# Heavy- and light-chain substitutions in an antibody Fv against a DUF7666 protein

Target, a DUF7666 domain-containing protein: MGVYGYKGFDTNLRCRNMQFEVGKTYETEGDPKTAKNGMHFCMEPFGVLQYYPKNQGNRYCIVEALGLLSTDDRLDTRASTNRLRIVKEITEDELFVIQKKYRDELDKKIRRGIDEFQTTTRK

Starting antibody Fv: VH: QVQLVQSGAEVKKPGASVKVSCKASGYTFTKPIIHWVRQAPGQGLEWVGWILPPFDVTFYAQKFRGRVTMTRDTSISTAYMELSRLRSDDTAVYYCARQPSDTSGRYFDYWGRGTLVTVSS VL: QAVLTQPPSVSGAPGQRVTISCTGSSSNVEYGSPFHWYQQLPGTAPKLLIYGNNKRPSGVPDRFSGSKSGTSASLAITGLQAEDEADYYCQSFDRSLSQHVFGGGTQLTVL

In silico complex, binder last:
């Protein structure tokens, strides 16, 4: 089982110096390190827009990290892996709808934590 | 042998709901991407919507929003479409259709045989 | 509204060539969305005939071909046969609506 995320690409489905194809799995050597090596992706859908802005012909995919995972950057959901599957290509509009669901699910998780904390601290 | 096996024909009264199933088989290594398309008698094809794995985000044609719900059960490789508040003009054959998961293509390479839903009083 | 326009009917004699046009009415269909074609024989489900403008899936005879020029797509059938009598639909993806759209369909009659 892998970790799902999102990855941006140019109009040719390239990212940095690497060509990708939907449905393919890619591997790199060595342990991944965010901002240094490995294949990068974002766990939050909108995180990809920092690197591949909307309205510029950029392309976006759902991806699955199947290998080792590095998440050293604490300010966004960017991660690096040494084994990545390109799951499905999505449009900019689909990315926005997925972002809304991502936020709704995150809000539910936060609400559950608040409720559990309040239940545990009531005495 | 990819197959999309749909549930049987339904006769419904106006105001009721219908839930159509579509079970995928013969493709065991990836979960199917299923769309729903309908065809009223003597009419053309009309896209209804789809459910996007893995997070099951749904996308519906505007005319069906608020009345259609698409779900799936990955444990039995089955997709569902539920249409509520049925009217006589919802009488149609409802198809499930597979989009390939190993390409960027947005075309439908395999189709179910269709489920006739008849809405009459 | 993103509507794909097809002629309601076309006809041809056995052995002849026919073409079926499909024209996008929305600028968003023009933005590189490919066209796909389906054959629907009477009483049956649609069958994929052409995808990605001009590609044939396995089992589709090479007398079926597709092309795209600008906002228009064309399905060509050469060596027309009686079993080609069917309805033909074009389909594309409207990126602005994130919706799939079908043409109205073309009834092919073989004379």
């Amino acid at each position: 089982m892998g970790v799902y995320g999102y990855k941006g690409f140019d109009t040719n489905l390239r990212c940095r110096n690497m060509q990708f194809e939907v449905g393919k799995t890619y591997e790199t050597e060595g342990d991944p390190k965010t901002a240094k090596n490995g294949m990068h992706f974002c766990m939050e859908p909108f995180g990809v827009l920092q690197y591949y802005p909307k309205n510029q012909g950029n392309r976006y995919c759902i991806v699955e990290a199947l290998g080792l995972l590095s998440t050293d950057d604490r300010l966004d959901t960017r991660a690096s892996t040494n084994r990545l599957r390109i799951v499905k290509e999505i449009t900019e509009d689909e990315l926005f709808v997925i972002q809304k669901k991502y936020r709704d699910e995150l809000d539910k998780k936060i609400r559950r934590g608040i409720d559990e904390f309040q239940t545990t601290t009531r005495k | 042998q990819v197959q999309l096996v749909q549930s049987g024909a339904e006769v419904k009264k106006p105001g009721a709901s219908v839930k159509v199933s579509c079970k995928a088989s013969g493709y065991t290594f990836t979960k199917p991407i299923i769309h729903w398309v309908r065809q009223a008698p003597g009419q053309g094809l009309e896209w209804v919507g789809w459910i996007l794995p893995p997070f099951d985000v749904t996308f519906y044609a505007q005319k069906f929003r608020g009345r259609v719900t698409m779900t799936r059960d990955t444990s039995i490789s089955t997709a569902y479409m539920e249409l509520s508040r049925l009217r006589s003009d919802d009488t149609a054959v409802y198809y499930c259709a597979r989009q390939p998961s190993d390409t960027s293509g947005r075309y439908f390479d395999y189709w179910g045989r269709g489920t006739l839903v008849t809405v009459s009083s | 509204q993103a509507v794909l326009t097809q002629p309601p009917s076309v006809s041809g004699a056995p052995g002849q060539r026919v073409t079926i046009s499909c024209t996008g009415s929305s600028s968003n269909v023009e933005y590189g969305s490919p066209f796909h074609w389906y054959q629907q024989l009477p009483g049956t489900a649609p069958k994929l005939l052409i995808y990605g403008n001009n590609k044939r899936p396995s089992g589709v005879p090479d007398r079926f071909s597709g092309s795209k020029s600008g906002t228009s797509a064309s399905l060509a059938i050469t060596g027309l046969q009686a079993e080609d009598e069917a309805d033909y639909y074009c389909q594309s993806f409207d990126r602005s609506l994130s919706q799939h759209v079908f043409g109205g369909g073309t009834q092919l009659t073989v004379l």

Numbering runs sequentially along each chain, rather than by an antibody scheme. All structures were modelled, and whether a substitution strengthened, weakened or maintained binding was decided by computation, not experiment.

The site combined strands bearing target Y4, Y6, I62 and R85 through E89, a loop containing T91, and a helical stretch bearing D93, E94, V97, I98 and K101. In the starting model, heavy-chain CDR-H2 covered the tyrosines and the nonpolar helix residues, CDR-H1 lay against K88, CDR-H3 reached E89 and E94, and light-chain CDR-L3 rested on T91.

Each variant was built on and compared with the reference, the best design up to that point.

## Light-chain S98Y

S98Y, in CDR-L3, underperformed the starting design in silico. The serine had only grazed target D93. A tyrosine ring may have been too bulky there, but the variant could not be placed reliably, leaving the cause uncertain.

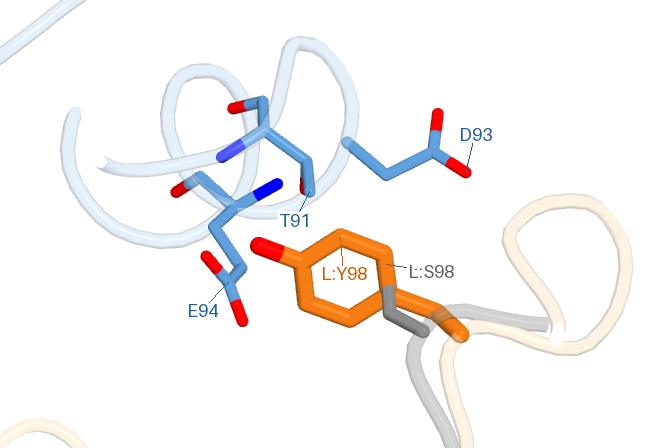
Light-chain S98Y overlaid on the reference near target T91, D93 and E94, with the old side chain gray, the new one orange and target residues blue. Each close-up shows one of several predicted models, with close polar atoms joined by dashes; a bond that most other predictions lack is treated as absent in the text.

## Heavy-chain F59W + light-chain R95Y

Predicted affinity decreased sharply with this pair. Heavy-chain F59, in CDR-H2, had lain against target E94 and V97, while light-chain R95, in CDR-L3, had brushed D93. The variant gave no dependable model of the complex, and neither substitution could be blamed alone.

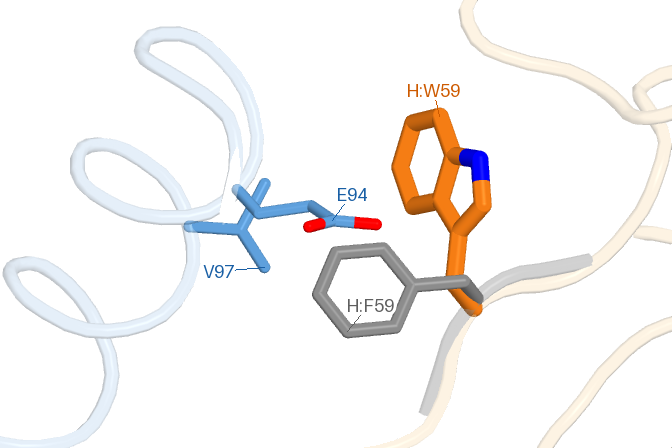
Heavy-chain F59W overlaid on the reference beside target E94 and V97.

## Heavy-chain R106E + light-chain F93H

This variant outperformed the starting design in silico and became the reference. In CDR-H3, the charge reversal exchanged a salt bridge to target E94 for one to K88. In CDR-L3, histidine only skimmed target T91 and E94, where phenylalanine had pressed on T91.

The Fv also shifted: heavy-chain W50 gained a hydrogen bond to target E94, while heavy-chain F55 lost its backbone bond to K101. Pairing with K88 may have favored this new seating, although the two substitutions were never separated.

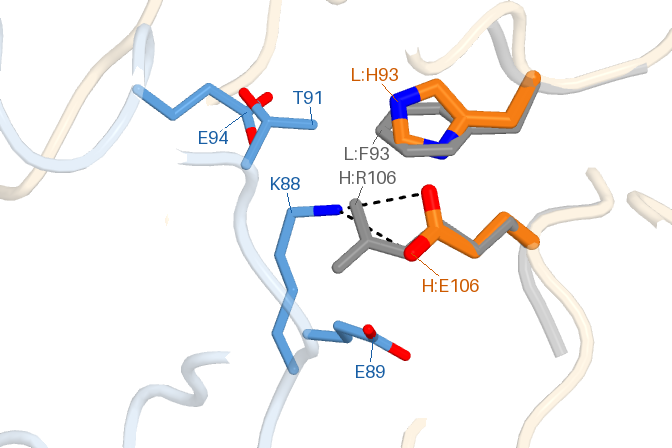
Heavy-chain R106E + light-chain F93H near target K88, E89, T91 and E94, with the old binder overlaid on the new complex.

## Heavy-chain F59L + light-chain S98V

These substitutions scored far below the new reference, in which light-chain S98 hydrogen-bonded to target T91 and D93. Valine lacks serine's hydroxyl, and leucine lacks the flat ring that heavy-chain F59 laid against E94 and V97. Either loss could have mattered, but no trustworthy placement emerged to show it.

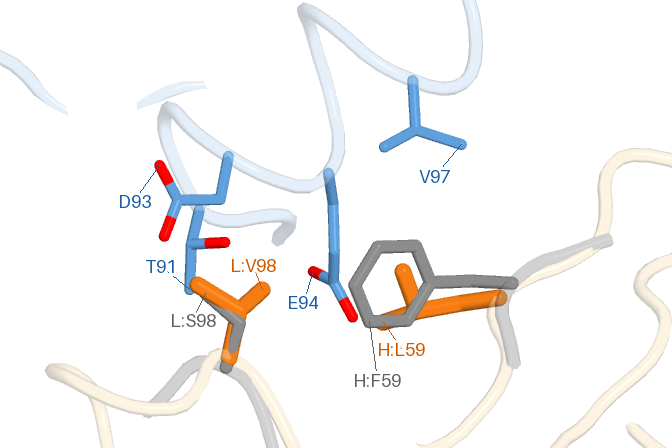
Heavy-chain F59L + light-chain S98V overlaid on the reference near target T91, D93, E94 and V97.

## Heavy-chain F59K

On its own, F59K was predicted to diminish binding greatly. Lysine formed a salt bridge with target E94 but gave up the ring's contact with V97. The Fv moved, gaining polar contacts elsewhere while losing the bond from heavy-chain W50 to E94. A complementary charge was apparently a poor replacement for nonpolar surface on this helix.

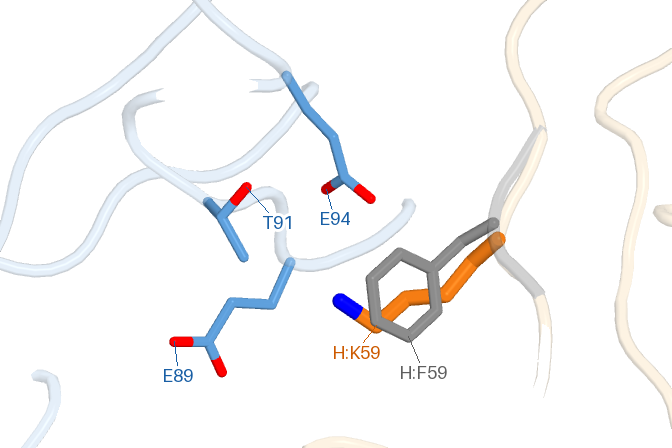
Heavy-chain F59K near target E89, T91 and E94, with the old binder overlaid on the new complex.

## Heavy-chain T58V + light-chain S98K

This pair underperformed by a wide margin in silico. Heavy-chain T58, in CDR-H2, had been only marginally in touch with target I98 and K101, whereas light-chain S98 had bonded to T91 and D93. Losing the serine was a plausible cost, though the variant's position on the target was unresolved.

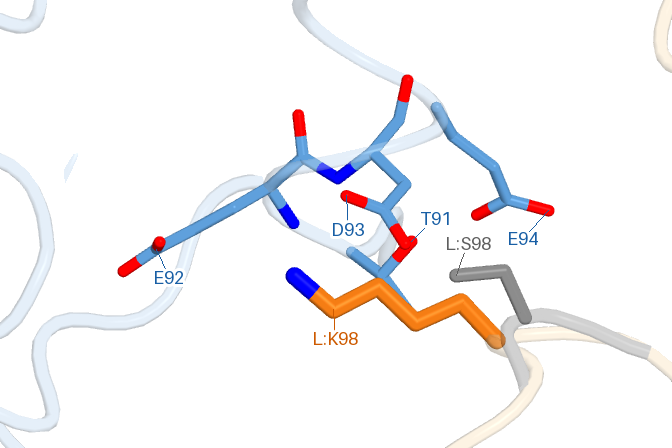
Light-chain S98K overlaid on the reference near target T91, E92, D93 and E94.

## Heavy-chain T58E + light-chain S98K

Combining T58E with the same lysine also scored far below the reference. The glutamate made a salt bridge to target K101. The lysine still leaned on T91 but lacked serine's hydrogen bonds, and light-chain R95 lost a salt bridge to E89. The added charge pair seemingly could not offset these losses.

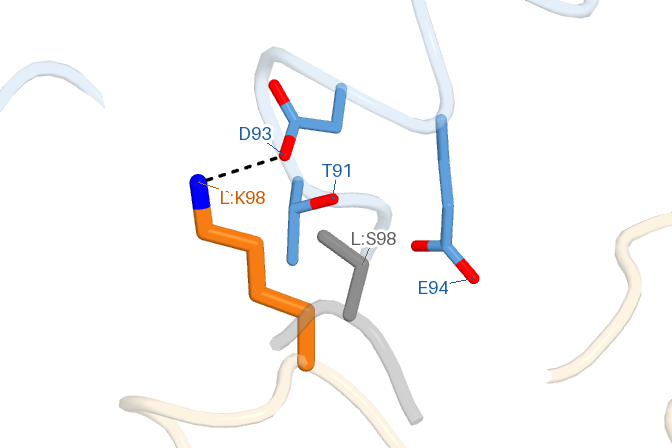
Light-chain S98K beside target T91, D93 and E94.

## Heavy-chain F55P

Predicted affinity increased greatly with F55P, which was carried forward. This CDR-H2 phenylalanine had contacted target Y4 and Y6, and proline kept only Y4. Heavy-chain W50 settled against E94, while some other contacts lapsed, including the bond from light-chain S98 to D93.

The contacts did not explain so large a gain. Proline restricts the backbone and may have held the loop in a favorable shape.

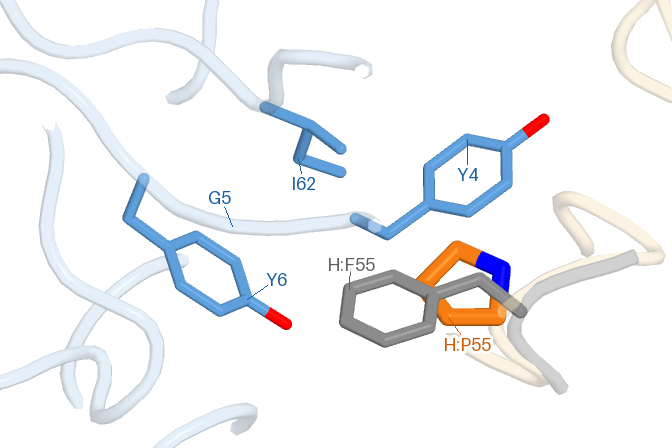
Heavy-chain F55P beside target Y4, G5, Y6 and I62.

## Heavy-chain P54G+S101T

P54G+S101T was predicted to boost binding and became the reference. In CDR-H2, glycine loosened the former proline's contact with target M1 and Y4. In CDR-H3, serine had scarcely reached target G23 and R85, but threonine hydrogen-bonded to R85, including through the backbone, and nestled against V87.

Threonine's hydroxyl and methyl groups suit such a mixed polar and nonpolar patch, although its contribution was not isolated in this variant.

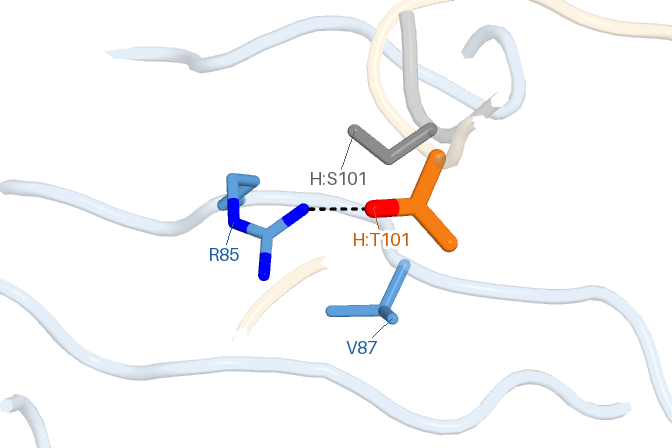
Heavy-chain S101T beside target R85 and V87.

## Heavy-chain K31Q + light-chain S98Y

This variant scored below the reference. Heavy-chain K31, in CDR-H1, had formed a salt bridge with target E64 while lying near the similarly charged R85. Glutamine rested against R85, removing both repulsion and bridge. The light-chain tyrosine contacted T91 and D93 without serine's hydrogen bond to T91. Either missing polar interaction could have been responsible.

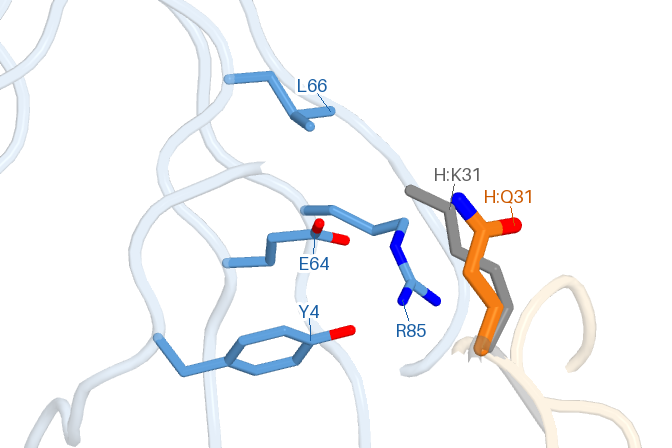
Heavy-chain K31Q among target Y4, E64, L66 and R85.

## Heavy-chain P55S + light-chain S98R

A large decrease in predicted affinity followed these substitutions. The heavy-chain serine still touched target Y4, but presumably left the loop more flexible than proline had. The light-chain arginine lost the bond to T91 and found no lasting partner, despite the acidic D93 and E94 nearby. Heavy-chain T101 also lost its backbone bond to R85.

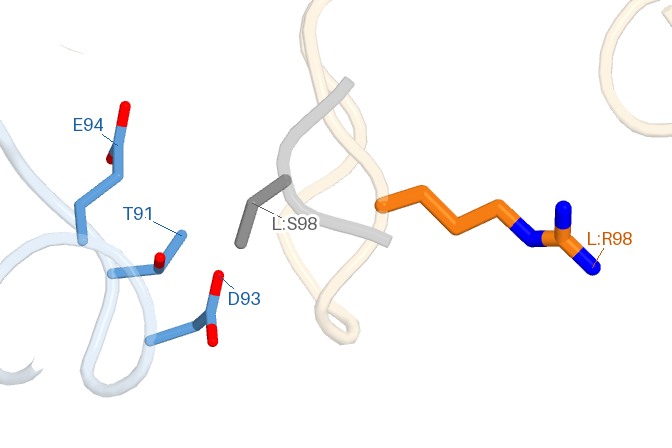
Light-chain S98R near target T91, D93 and E94.

## Heavy-chain V57W+S104Y

V57W+S104Y strongly underperformed in silico. In CDR-H2, tryptophan extended valine's contact with target I98 to Y4, Y6 and I62. In CDR-H3, tyrosine failed to keep serine's contact with V22, and heavy-chain T101 lost its backbone bond to R85. The added bulk may have disturbed CDR-H3, outweighing any benefit from broader coverage.

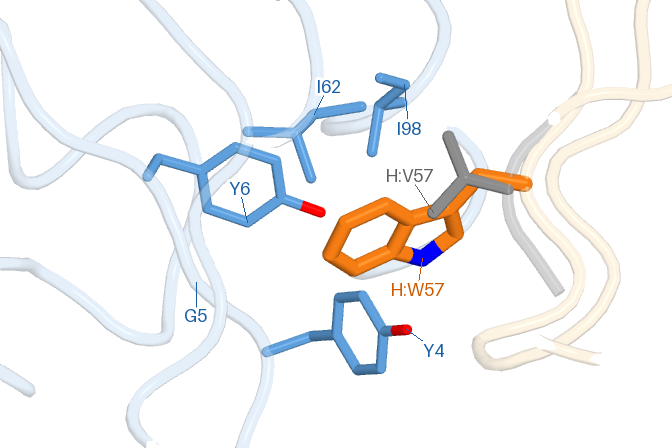
Heavy-chain V57W among target Y4, G5, Y6, I62 and I98.

## Heavy-chain I33P

I33P, in CDR-H1, was predicted to diminish binding. Proline lay against target K88, as isoleucine had, so the differences appeared elsewhere. Heavy-chain W50 gained contact with I90 and E94, but heavy-chain T30 left M1 and heavy-chain T101 lost its hydrogen bonds to R85. Constraining this backbone may have unsettled neighboring loop residues.

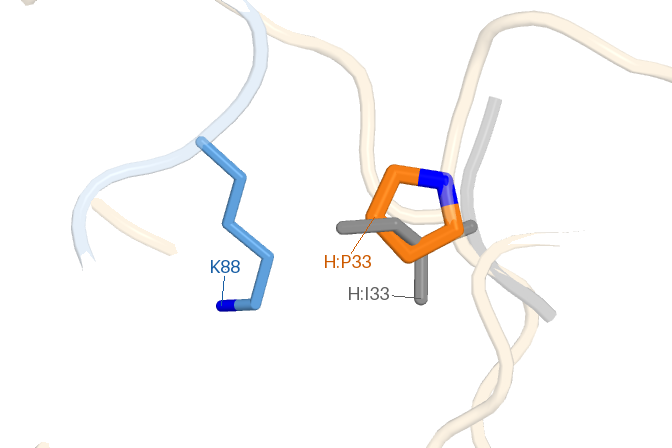
Heavy-chain I33P beside target K88.

## Heavy-chain F59W+T101Q

F59W+T101Q scored far below the reference. Tryptophan retained phenylalanine's contacts with target D93, E94 and V97 and hydrogen-bonded to E94, while heavy-chain W50 lost its own bond there. Glutamine still bonded to R85, but traded threonine's backbone bond and nonpolar V87 contact for packing against R85 and a bond to the V87 backbone.

These exchanges did not readily explain the size of the drop. Both side chains grew, so crowding was one possibility.

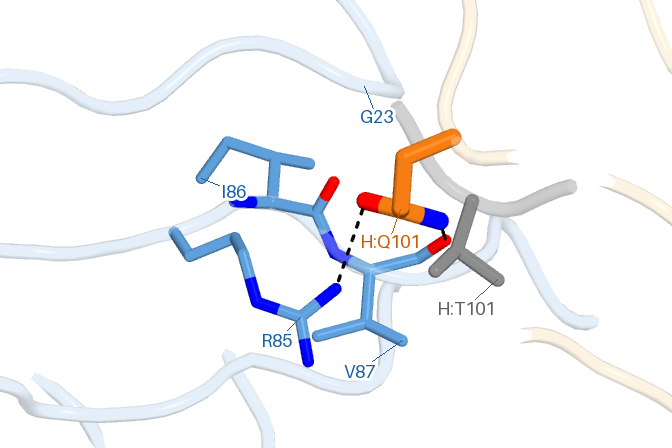
Heavy-chain T101Q near target G23, R85, I86 and V87.

## Heavy-chain K31F + light-chain S98G

Predicted affinity decreased with this combination. The heavy-chain phenylalanine lay against target R85 but could not replace lysine's salt bridge to E64. The light-chain glycine lost the hydrogen bond to T91 and made only faint contact with T91 and E94. The same polar interactions had disappeared with heavy-chain K31Q + light-chain S98Y, suggesting that at least one mattered.

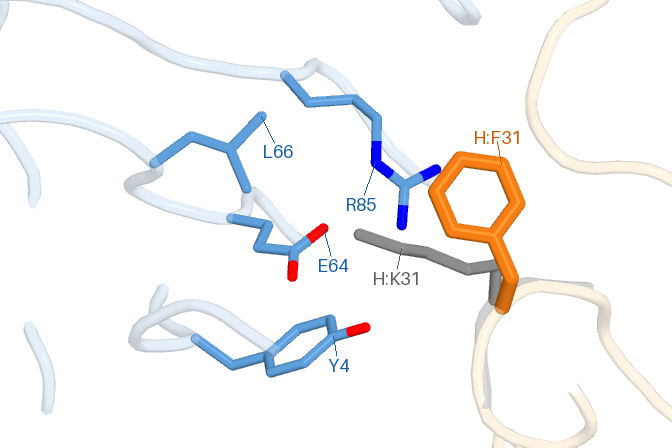
Heavy-chain K31F among target Y4, E64, L66 and R85.

## Heavy-chain T101S+D102Y

This CDR-H3 pair underperformed the reference in silico. Returning to serine removed the hydrogen bonds to target R85 and the contact with V87, while position 102 merely grazed G23 as either aspartate or tyrosine. That supported a role for threonine, without excluding a cost from D102Y.

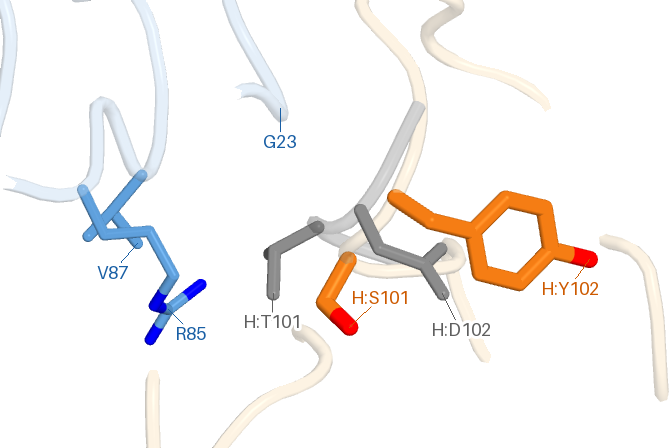
Heavy-chain T101S+D102Y near target G23, R85 and V87.

## Heavy-chain P54G+F55P+S101T+R106E + light-chain F93H

The best design of the series carried these substitutions and far outperformed the starting Fv in silico, with a confidently predicted interface.

Its sequence: VH: QVQLVQSGAEVKKPGASVKVSCKASGYTFTKPIIHWVRQAPGQGLEWVGWILPGPDVTFYAQKFRGRVTMTRDTSISTAYMELSRLRSDDTAVYYCARQPTDTSGEYFDYWGRGTLVTVSS VL: QAVLTQPPSVSGAPGQRVTISCTGSSSNVEYGSPFHWYQQLPGTAPKLLIYGNNKRPSGVPDRFSGSKSGTSASLAITGLQAEDEADYYCQSHDRSLSQHVFGGGTQLTVL

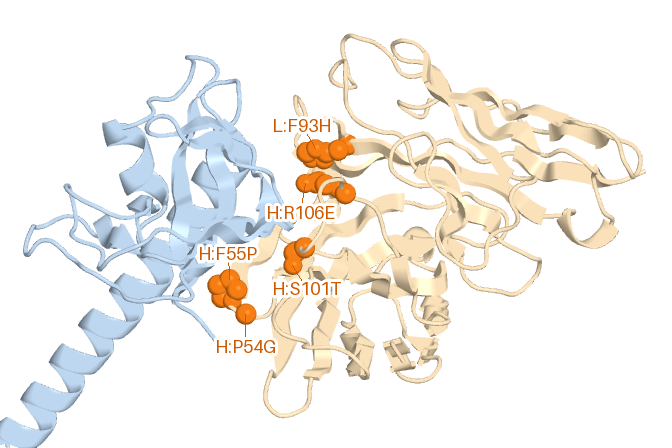
The whole final complex, with the target pale blue, the binder pale orange and side chains that differ from the start as orange spheres.

## What this target wants from a binder

In heavy-chain CDR-H2, the predictions favored proline at 55 against target Y4, the only gain traced to a single substitution, and phenylalanine at 59 against D93, E94 and V97. Heavy-chain L52 and V57 covered the nonpolar I62, V87 and I98, while heavy-chain W50 bonded to E94 and joined heavy-chain I33 against K88.

Around these, the favored design matched polar partners. Heavy-chain E106, K31 and D56 paired with target K88, E64 and K101, respectively, and light-chain R95 with E89. Small hydroxyl-bearing residues completed the interface: heavy-chain T101 at R85 and V87, and light-chain S98 at T91. Support for these came from paired substitutions or modelled contacts alone.

The predictions disfavored every variant that replaced heavy-chain F59 or light-chain S98, as well as proline at heavy-chain 33 and large aromatics at heavy-chain 57 and 104 together. New salt bridges or broader contact tended not to pay when existing hydrogen bonds were lost along the way.